The target is a DUF6388 family protein from Yersiniaceae.

Target sequence: MKTRQEYFAAARQQFTDNNPHLVRSIEHDATLHAHHIGMSVNDFCQEKVTEAFVKNLRTMGNDTVVTVLNMMEPNSEFRRAALIQYYEEMANSIGISLSDYLIENNISL

Starting antibody Fv, with VH and VL each numbered sequentially: VH: QVQLQESGAGLVKPSETLSLTCGVAGGRKRLYVNSWIRQPPGKGLEWIGEINYRGSTNYNPSLKSRVTISVDTSKSQFSLKLSSVTAADTAVYYCARLELQEDPAFFGWYWGQGTLVTVSS VL: DIQMTQSPSILSASVGDRVTITCRASQSINLWLAWYQQKPGKAPTLVIYDAFMLHSGVPSRFSGTESGTEFTLTISSLQPDDFATYYCQQHYDRPLTFGQGTKLEIK

Predicted starting complex, target first:
Amino acid sequence: MKTRQEYFAAARQQFTDNNPHLVRSIEHDATLHAHHIGMSVNDFCQEKVTEAFVKNLRTMGNDTVVTVLNMMEPNSEFRRAALIQYYEEMANSIGISLSDYLIENNISL
Amino acid sequence: QVQLQESGAGLVKPSETLSLTCGVAGGRKRLYVNSWIRQPPGKGLEWIGEINYRGSTNYNPSLKSRVTISVDTSKSQFSLKLSSVTAADTAVYYCARLELQEDPAFFGWYWGQGTLVTVSS
Amino acid sequence: DIQMTQSPSILSASVGDRVTITCRASQSINLWLAWYQQKPGKAPTLVIYDAFMLHSGVPSRFSGTESGTEFTLTISSLQPDDFATYYCQQHYDRPLTFGQGTKLEIK
């Protein structure tokens, strides 16, 4: 089972592999504009790719973490464990139990 | 969007009770937590405590004996009472609210403007 | 209680610089850390939640990373709007606790 950061890194890499024309367009824009705002070409590229990636994730589902885990973890046991960890975070942030969070949001694991 | 506004007396005498209210406009009915945070002038942030949409409270142990946070759902308000104040309780007091949003899902994280409460000695 | 130790206390930088602010938790907090920006006379605003997740509307020149109990906020190319005080906050366990703050000043 990967860390959440590793799942996101894998999903981002898949996005760039699947969108070569977008990446080239971003690279071209970077050579023209990065220095005007005090950025290296690489930093500009990474920022713009990340923005496009997150925007794409939001078109694929309501929750980017859930979307990435469903995309990038084919093992159902590992995916379930990663989702439980995420939902525990959500429940704890608002001071309720995991079980109450799952019930109130109609989530089946 | 959710808007929060603190109200209450800006000056409190030592040994008395500091009392603040936060009005909440545009908030959701569930899956939220309301908090009080304070910041002494020129200093960092301190979490005072919280009350969630189910009425469950959690208080900072350093303040727990003096803190009460409550809610008035009919007025869309929550409040802070801090008893037995001293000069050390002089701070900007913020109300804050975390909501779990849907479609798309994200943390809605909202703060009031803050209100200075001075404890005069 | 979980202590959050933030460094540096003051950071002087110029527009265009890459800056990094560090926050260390006294115990494991998983990824349950937020970064806030605060300008004088105003309430804090959320920059990053869950250690690396960019809050809606925040420019992607802001990024967060985690290594064990050390968390970093990075601004890849500092802009005039970024001069502010930054706080980390853990939400792993009650009481919720903040770092002491880093004042990011114009050089």
């Amino acid at each position: 089972m990967k860390t959440r950061q590793e799942y996101f890194a894998a999903a981002r890499q898949q996005f760039t592999d699947n969108n070569p024309h977008l990446v080239r367009s971003i690279e071209h824009d970077a050579t023209l504009h990065a220095h005007h705002i005090g950025m290296s070409v690489n930093d500009f590229c990474q920022e713009k790719v990340t923005e496009a990636f997150v925007k794409n994730l939001r078109t694929m589902g309501n929750d980017t973490v859930v979307t990435v885990l469903n995309m990038m973890e084919p093992n159902s046991e590992f995916r379930r464990a990663a989702l439980i960890q995420y939902y525990e975070e959500m429940a704890n942030s608002i001071g309720i139990s995991l079980s109450d969070y799952l019930i109130e949001n109609n989530i089946s694991l | 969007q959710v808007q929060l506004q603190e109200s209450g007396a800006g000056l409190v005498k030592p040994s008395e009770t500091l009392s603040l209210t936060c009005g909440v406009a545009g908030g959701r009915k569930r899956l939220y937590v309301n908090s009080w945070i304070r910041q002494p002038p020129g200093k960092g942030l301190e979490w005072i405590g919280e009350i969630n949409y189910r009425g469950s409270t959690n208080y900072n142990p350093s303040l727990k004996s003096r803190v009460t946070i409550s809610v008035d759902t009919s007025k869309s308000q929550f409040s802070l009472k801090l008893s037995s104040v001293t000069a050390a309780d002089t701070a900007v007091y913020y109300c804050a609210r975390l909501e779990l949003q849907e479609d798309p899902a994200f943390f809605g994280w909202y703060w009031g403007q803050g209100t200075l409460v001075t404890v005069s000695s | 209680d979980i202590q959050m130790t933030q460094s540096p206390s003051i950071l002087s930088a110029s527009v265009g610089d890459r800056v990094t602010i560090t926050c260390r938790a006294s115990q494991s907090i998983n990824l349950w850390l937020a970064w806030y920006q605060q300008k004088p006379g105003k309430a804090p605003t959320l920059v990053i939640y869950d250690a690396f997740m960019l809050h809606s509307g925040v420019p992607s020149r802001f990024s967060g990373t985690e290594s064990g109990t050390e968390f970093t906020l990075t601004i890849s190319s500092l802009q005039p709007d970024d001069f502010a005080t930054y706080y980390c906050q853990q939400h792993y366990d009650r009481p919720l606790t903040f770092g002491q703050g880093t004042k990011l000043e114009i050089k």

All structures and binding outcomes here are computer predictions, based on a model's assessment of the interface rather than on measurement.

## Variant 1

VH Arg54 forms salt bridges with target Asp100 and Glu104, VH Leu100 rests against target Met90, Ile94 and Tyr101, and VH Ala105 contacts target Asn62 and Asp63. What happens with Arg54 to Asn, Leu100 to Tyr and Ala105 to Gly together?

Computed binding drops sharply, and no reliable pose emerges. Lost charge pairing, extra bulk or a looser loop could each be responsible.

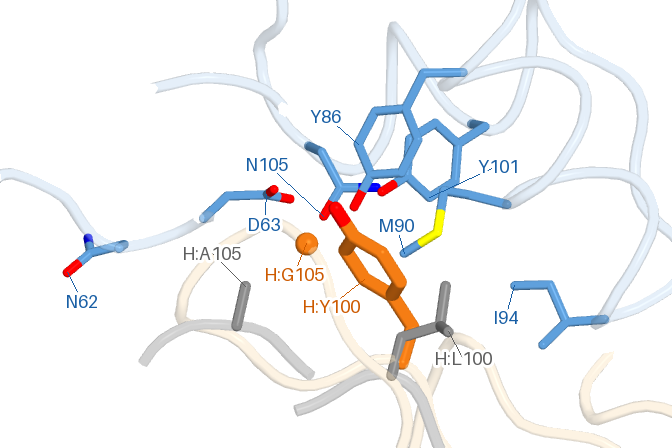
VH Leu100 to Tyr and Ala105 to Gly (old gray, new orange) are overlaid on the earlier pose near target Asn62, Met90 and Tyr101 (blue). Each close-up shows one of several predicted models, with close polar atoms joined by dashes; the description keeps to bonds found in a majority of the models.

## Variant 2

VH Leu98 lies against target Ser93 and Ile94. How does Leu98 to Ile fare?

It is predicted to bind far more weakly, with no dependable structure. Branching nearer the backbone may fit this spot poorly.

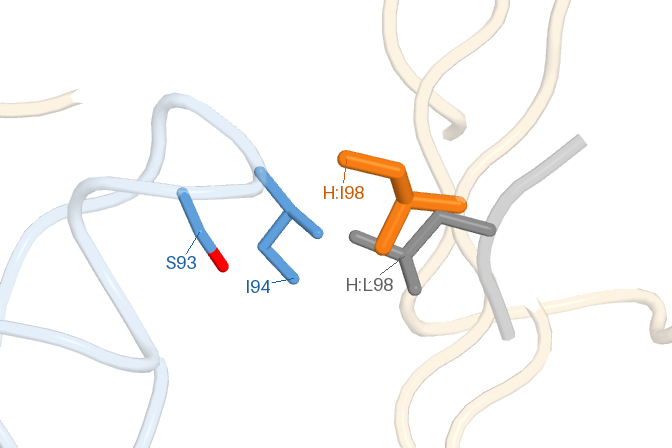
VH Leu98 to Ile is shown beside target Ser93 and Ile94.

## Variant 3

In CDR-H2, VH Asn52 hydrogen-bonds to the target backbone at Ile94 and Gly95. What does Asn52 to Leu do?

The substitution is predicted to impair binding severely, leaving the pose uncertain. Leucine's side chain cannot make those hydrogen bonds, which probably matters.

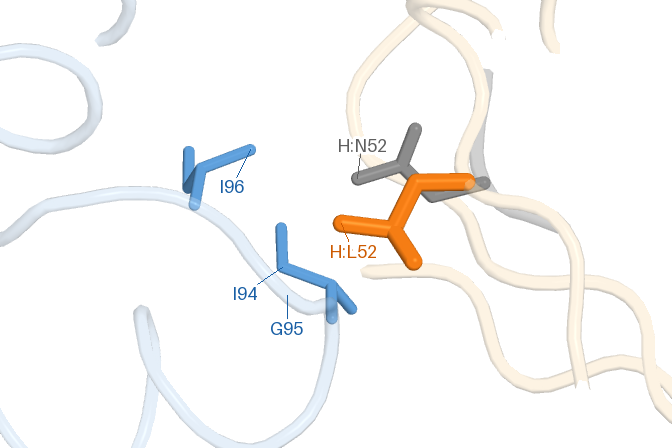
VH Asn52 to Leu is overlaid on the earlier pose by target Ile94, Gly95 and Ile96.

## Variant 4

VH Tyr53 leans on target Ile96 and Glu104 and hydrogen-bonds to the latter. What follows from Tyr53 to Lys?

Computed binding falls steeply, and the antibody cannot be placed reliably. Despite the nearby target glutamate, a flexible cation may be a poor replacement for a flat ring.

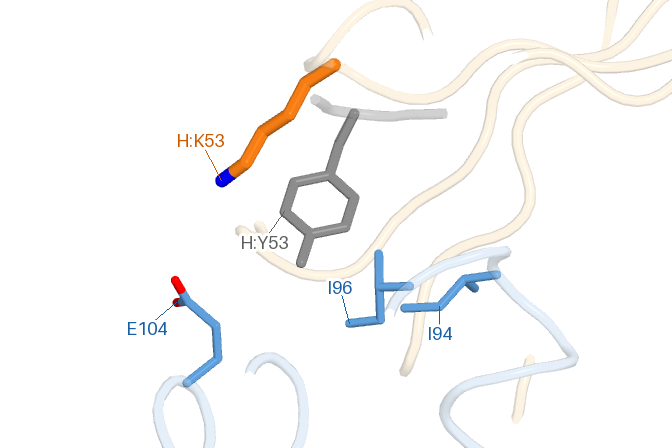
VH Tyr53 to Lys appears with target Ile94, Ile96 and Glu104.

## Variant 5

What about VH Tyr53 to Arg, at the same contact with target Ile96 and Glu104?

This too is predicted to diminish binding greatly, without a trustworthy pose. With VH Arg30 and Arg54 already pairing with target Glu104, more positive charge may be unwelcome.

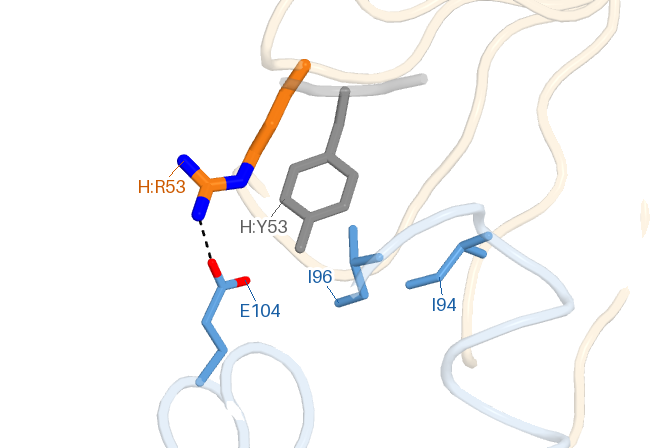
VH Tyr53 to Arg appears with target Ile94, Ile96 and Glu104.

## Variant 6

In CDR-L2, VL Met53 touches target Phe8. How does Met53 to Phe compare with the starting design?

It is predicted to bind much more tightly and becomes the best design so far. The pose shifts, and the ring settles against target Val54, Arg58 and Thr64, whose nonpolar portions plausibly suit a broad, rigid side chain. VH Phe107 gains contact with target Ile94, while VH Leu100 leaves target Met90 and Ile94.

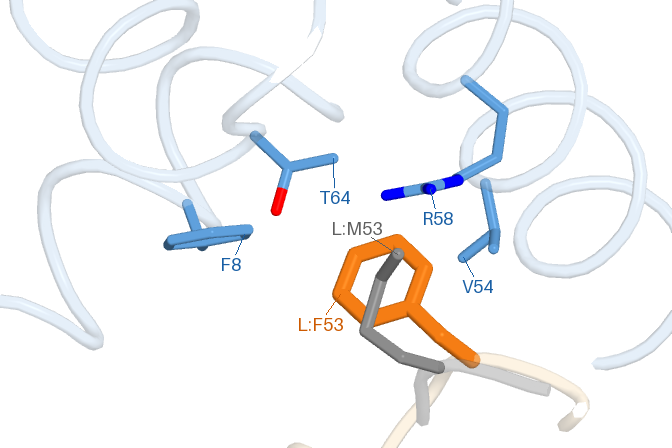
VL Met53 to Phe is shown with target Phe8, Val54, Arg58 and Thr64, the old binder overlaid on the new pose.

## Variant 7

The framework residue VL Tyr49 hydrogen-bonds to target Arg58. What is the effect of Tyr49 to His?

Computed binding is essentially unchanged, so tyrosine stays. Histidine also bonds to that arginine, suggesting that either polar ring serves.

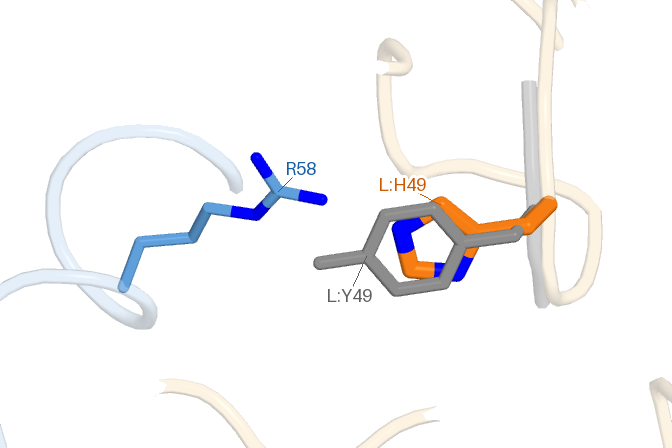
VL Tyr49 to His is shown beside target Arg58.

## Variant 8

In CDR-L3, VL Arg94 hydrogen-bonds to the target backbone at Asn92 and Ser93. How does Arg94 to Gln fare?

Predicted binding is far weaker, and the pose is unresolved. Shorter, neutral glutamine may be less able to engage the carbonyls at this helix end.

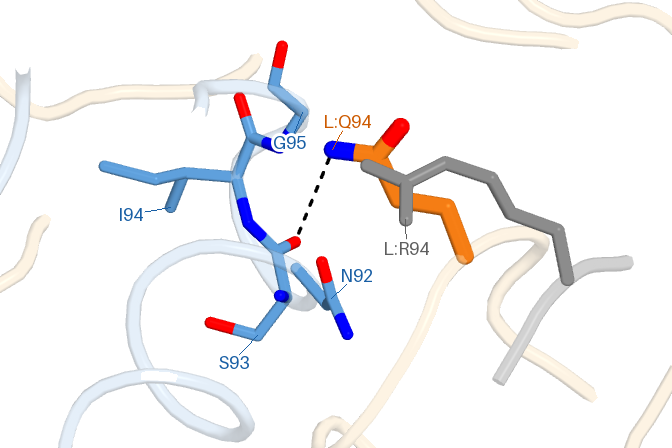
VL Arg94 to Gln appears with target Asn92 through Gly95.

## Variant 9

VH Asn58, in CDR-H2, has no consistent target contact. What does Asn58 to Arg do?

It is predicted to improve binding and is carried forward. Arginine hydrogen-bonds to both the backbone and side chain of target Asn92, probably thanks to its longer reach. VL Asp93 also gains a bond to that residue, while VL Arg94 loses its own.

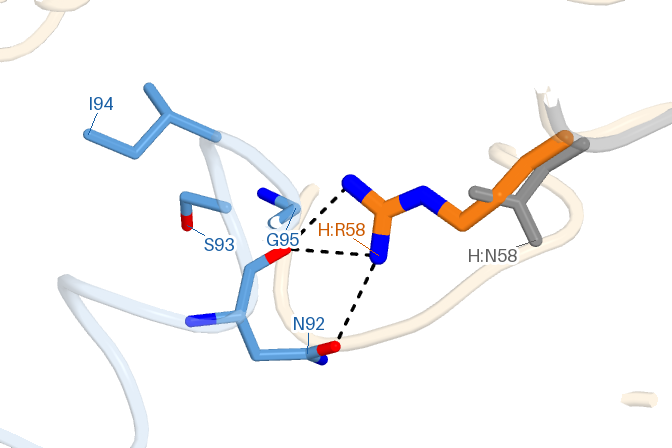
VH Asn58 to Arg appears with target Asn92 through Gly95.

## Variant 10

VH Asn34 and VL Ala51 make no lasting target contact, and VL His91 only grazes target Ser93. What comes of combining Asn34 to Tyr, Ala51 to Val and His91 to Asn?

Computed binding goes up, and all three join the best design so far. None gains a target contact, and some contacts elsewhere disappear, including VH Leu100 with target Tyr101. The contacts do not explain the gain, and no single substitution can be credited.

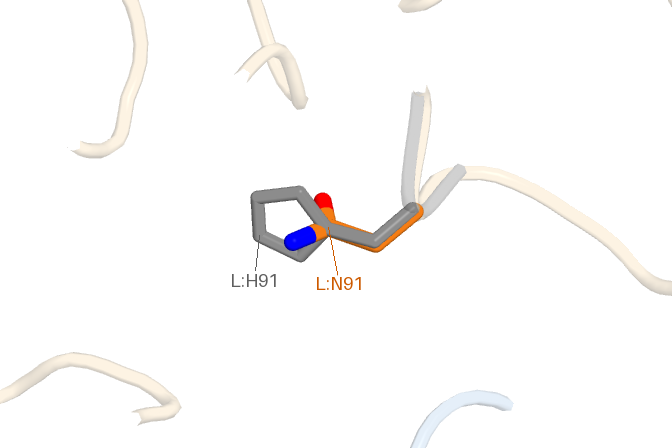
VL His91 to Asn is shown, with no target residue near enough to draw.

## Variant 11

In CDR-H1, VH Leu31 sits against target Ile94 and Glu104. What happens with Leu31 to Ile?

Predicted binding holds about level, and leucine is retained. Isoleucine touches the same residues, so this site seems to accept either shape.

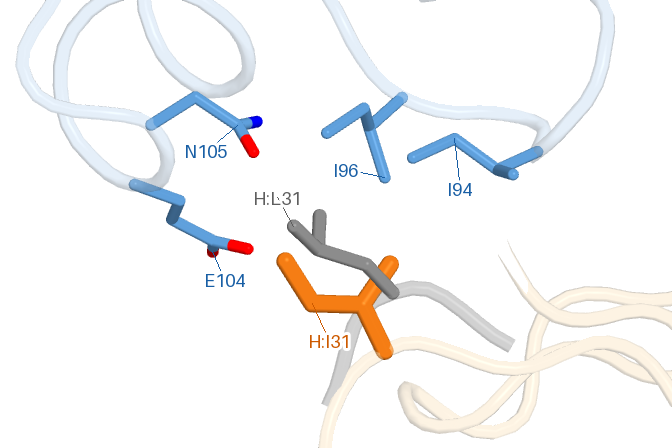
VH Leu31 to Ile is shown near target Ile94 and Glu104.

## Variant 12

VH Arg54 pairs with target Asp100 and Glu104, VH Arg58 bonds to target Asn92, and VH Glu102 brushes target Asn62. How do Arg54 to Ile, Arg58 to Thr and Glu102 to Ala fare together?

They are predicted to impair binding heavily, and no credible pose results. Losing both arginines' polar contacts is a plausible cause, though the effects cannot be separated.

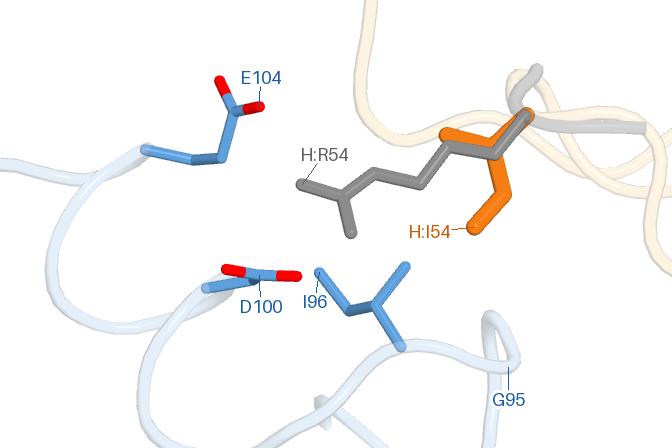
VH Arg54 to Ile is shown near target Ile96, Asp100 and Glu104.

## Variant 13

VH Tyr53 still contacts target Ile96 and hydrogen-bonds to target Glu104. What does Tyr53 to His do?

Computed binding hardly moves, and tyrosine stays. Histidine only skims target Ile94 and Ile96, while VH Arg54 picks up contact with the latter. Given the lysine and arginine results, a largely neutral ring seems to matter more than tyrosine's hydrogen bond.

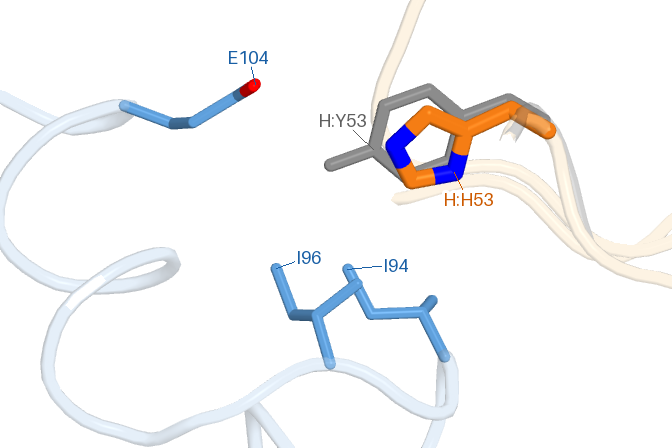
VH Tyr53 to His appears with target Ile94, Ile96 and Glu104.

## Variant 14

VH Asn52 bonds to the backbone of target Ile94 and Gly95. What follows from Asn52 to Tyr?

The variant is predicted to bind much more weakly. Tyrosine reaches target Ile96, Asp100 and Glu104, but the backbone bonds vanish, and VH Tyr53, Arg54 and Arg58 each lose a contact. As with leucine, the site appears to need asparagine's compact amide.

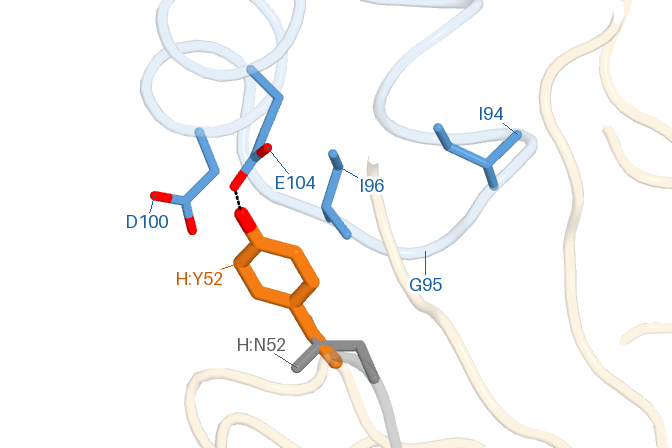
VH Asn52 to Tyr is shown with target Ile94 through Ile96, Asp100 and Glu104.

## Variant 15

In CDR-H3, VH Glu102 makes only glancing contact with target Asn62. How does Glu102 to Gln compare?

Predicted binding is about the same, so glutamate remains. Glutamine and the VH Asp103 backbone both hydrogen-bond to target Asn62, but these bonds may merely replace ones to water.

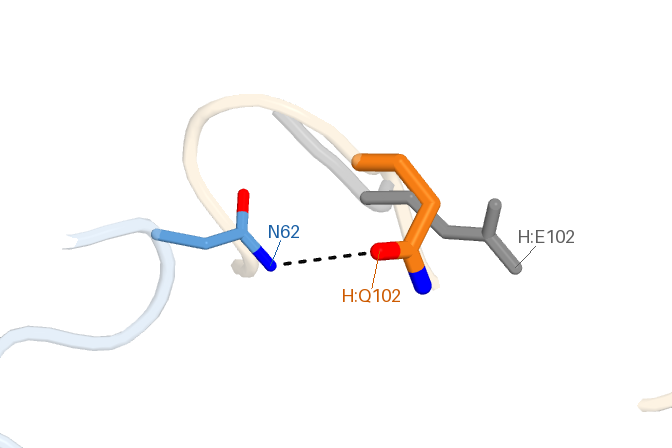
VH Glu102 to Gln is shown beside target Asn62.

## Variant 16

VH Asp103 rests on target Asn62. What is the effect of Asp103 to Val?

There is no clear change in computed binding, and aspartate is kept. Valine makes the same contact, which apparently does not depend on charge.

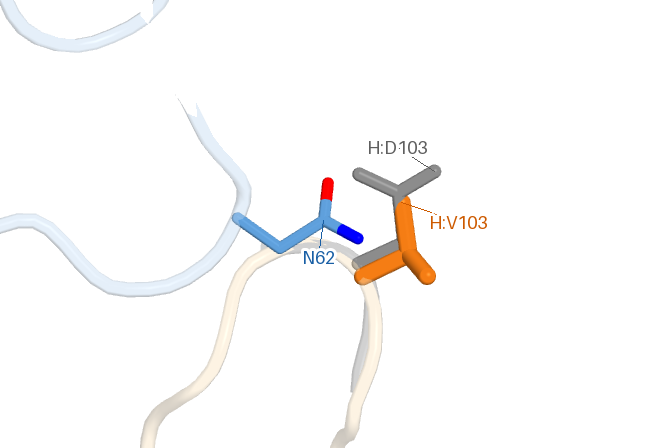
VH Asp103 to Val is shown beside target Asn62.

## Variant 17

VH Asp103 touches target Asn62, VH Pro104 meets target Arg58, and VL Phe52 covers target Thr50 and Val54. What happens with Asp103 to Gly, Pro104 to Ala and Phe52 to Ser?

Computed binding goes down sharply, and the set is dropped. VH Gly103 gains a backbone bond to target Asp63, but the alanine and serine scarcely reach the target, and VH Ala105 loses its contacts. A floppier CDR-H3 and lost aromatic packing may both contribute.

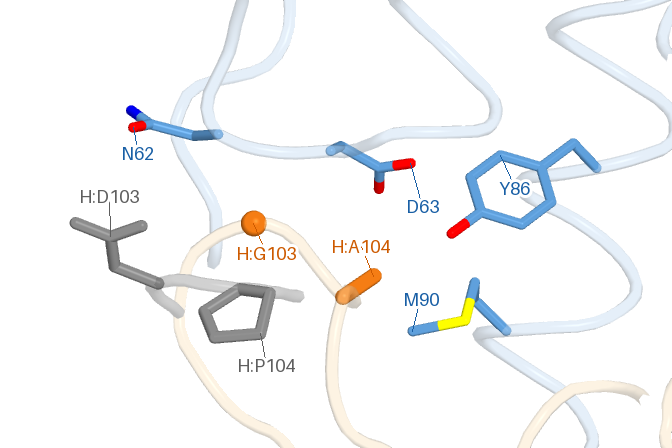
VH Asp103 to Gly and Pro104 to Ala appear near target Asn62, Asp63 and Met90, the old binder overlaid on the new pose.

## Variant 18

VH Arg58 bonds to target Asn92, VL Trp32 bonds to target Glu89 and touches Met90, and VL Phe53 lies on target Val54, Arg58 and Thr64. What do VH Arg58 to Thr, VL Trp32 to Phe and VL Phe53 to His do together?

They are predicted to diminish binding greatly and are not kept. VH Thr58 loses hold of the target, VL Phe32 packs without the hydrogen bond, and VL His53 bonds to target Thr64 but leaves Val54. Any of these losses could matter.

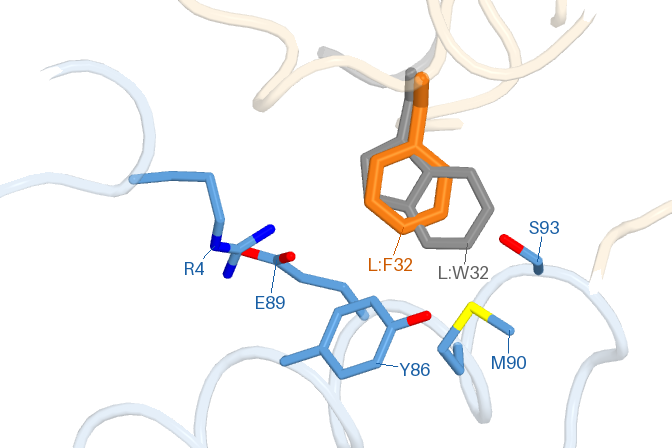
VL Trp32 to Phe is shown near target Tyr86, Glu89 and Met90.

## The resulting design

The best design overall carries VH Asn34 to Tyr and Asn58 to Arg, with VL Ala51 to Val, Met53 to Phe and His91 to Asn. It is predicted to bind far more tightly than the start.

Its sequence: VH: QVQLQESGAGLVKPSETLSLTCGVAGGRKRLYVYSWIRQPPGKGLEWIGEINYRGSTRYNPSLKSRVTISVDTSKSQFSLKLSSVTAADTAVYYCARLELQEDPAFFGWYWGQGTLVTVSS VL: DIQMTQSPSILSASVGDRVTITCRASQSINLWLAWYQQKPGKAPTLVIYDVFFLHSGVPSRFSGTESGTEFTLTISSLQPDDFATYYCQQNYDRPLTFGQGTKLEIK

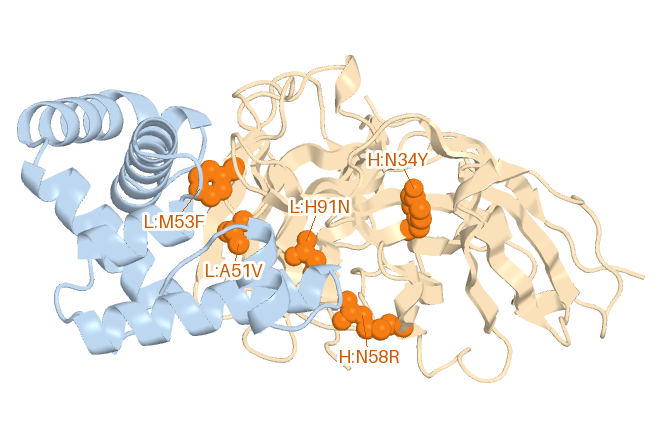
The whole complex shows the target in pale blue and the binder in pale orange, with substituted side chains as orange spheres.

## What this target wants

The predictions favor hydrogen-bond donors around the target helix end at Asn92 to Gly95: a compact asparagine at VH 52 and long arginines at VH 58 and VL 94. Nearby, they favor leucine at VH 98 and a neutral ring at VH 53. VH Arg30 and Arg54 meet the target's acidic Asp100 and Glu104 patch, and VH Phe107 covers target Met90 and Ile94, though none is varied alone.

In VL, the clearest predicted gain comes from phenylalanine at 53, against target Val54, Arg58 and Thr64, while VL Phe52 and Trp32 supply further aromatic contacts.

The predictions argue against leucine or tyrosine at VH 52, positive charge at VH 53, isoleucine at VH 98 and glutamine at VL 94. The single substitutions at VH 31, 102 and 103 and VL 49 are tolerated but bring no predicted gain, even where they add hydrogen bonds.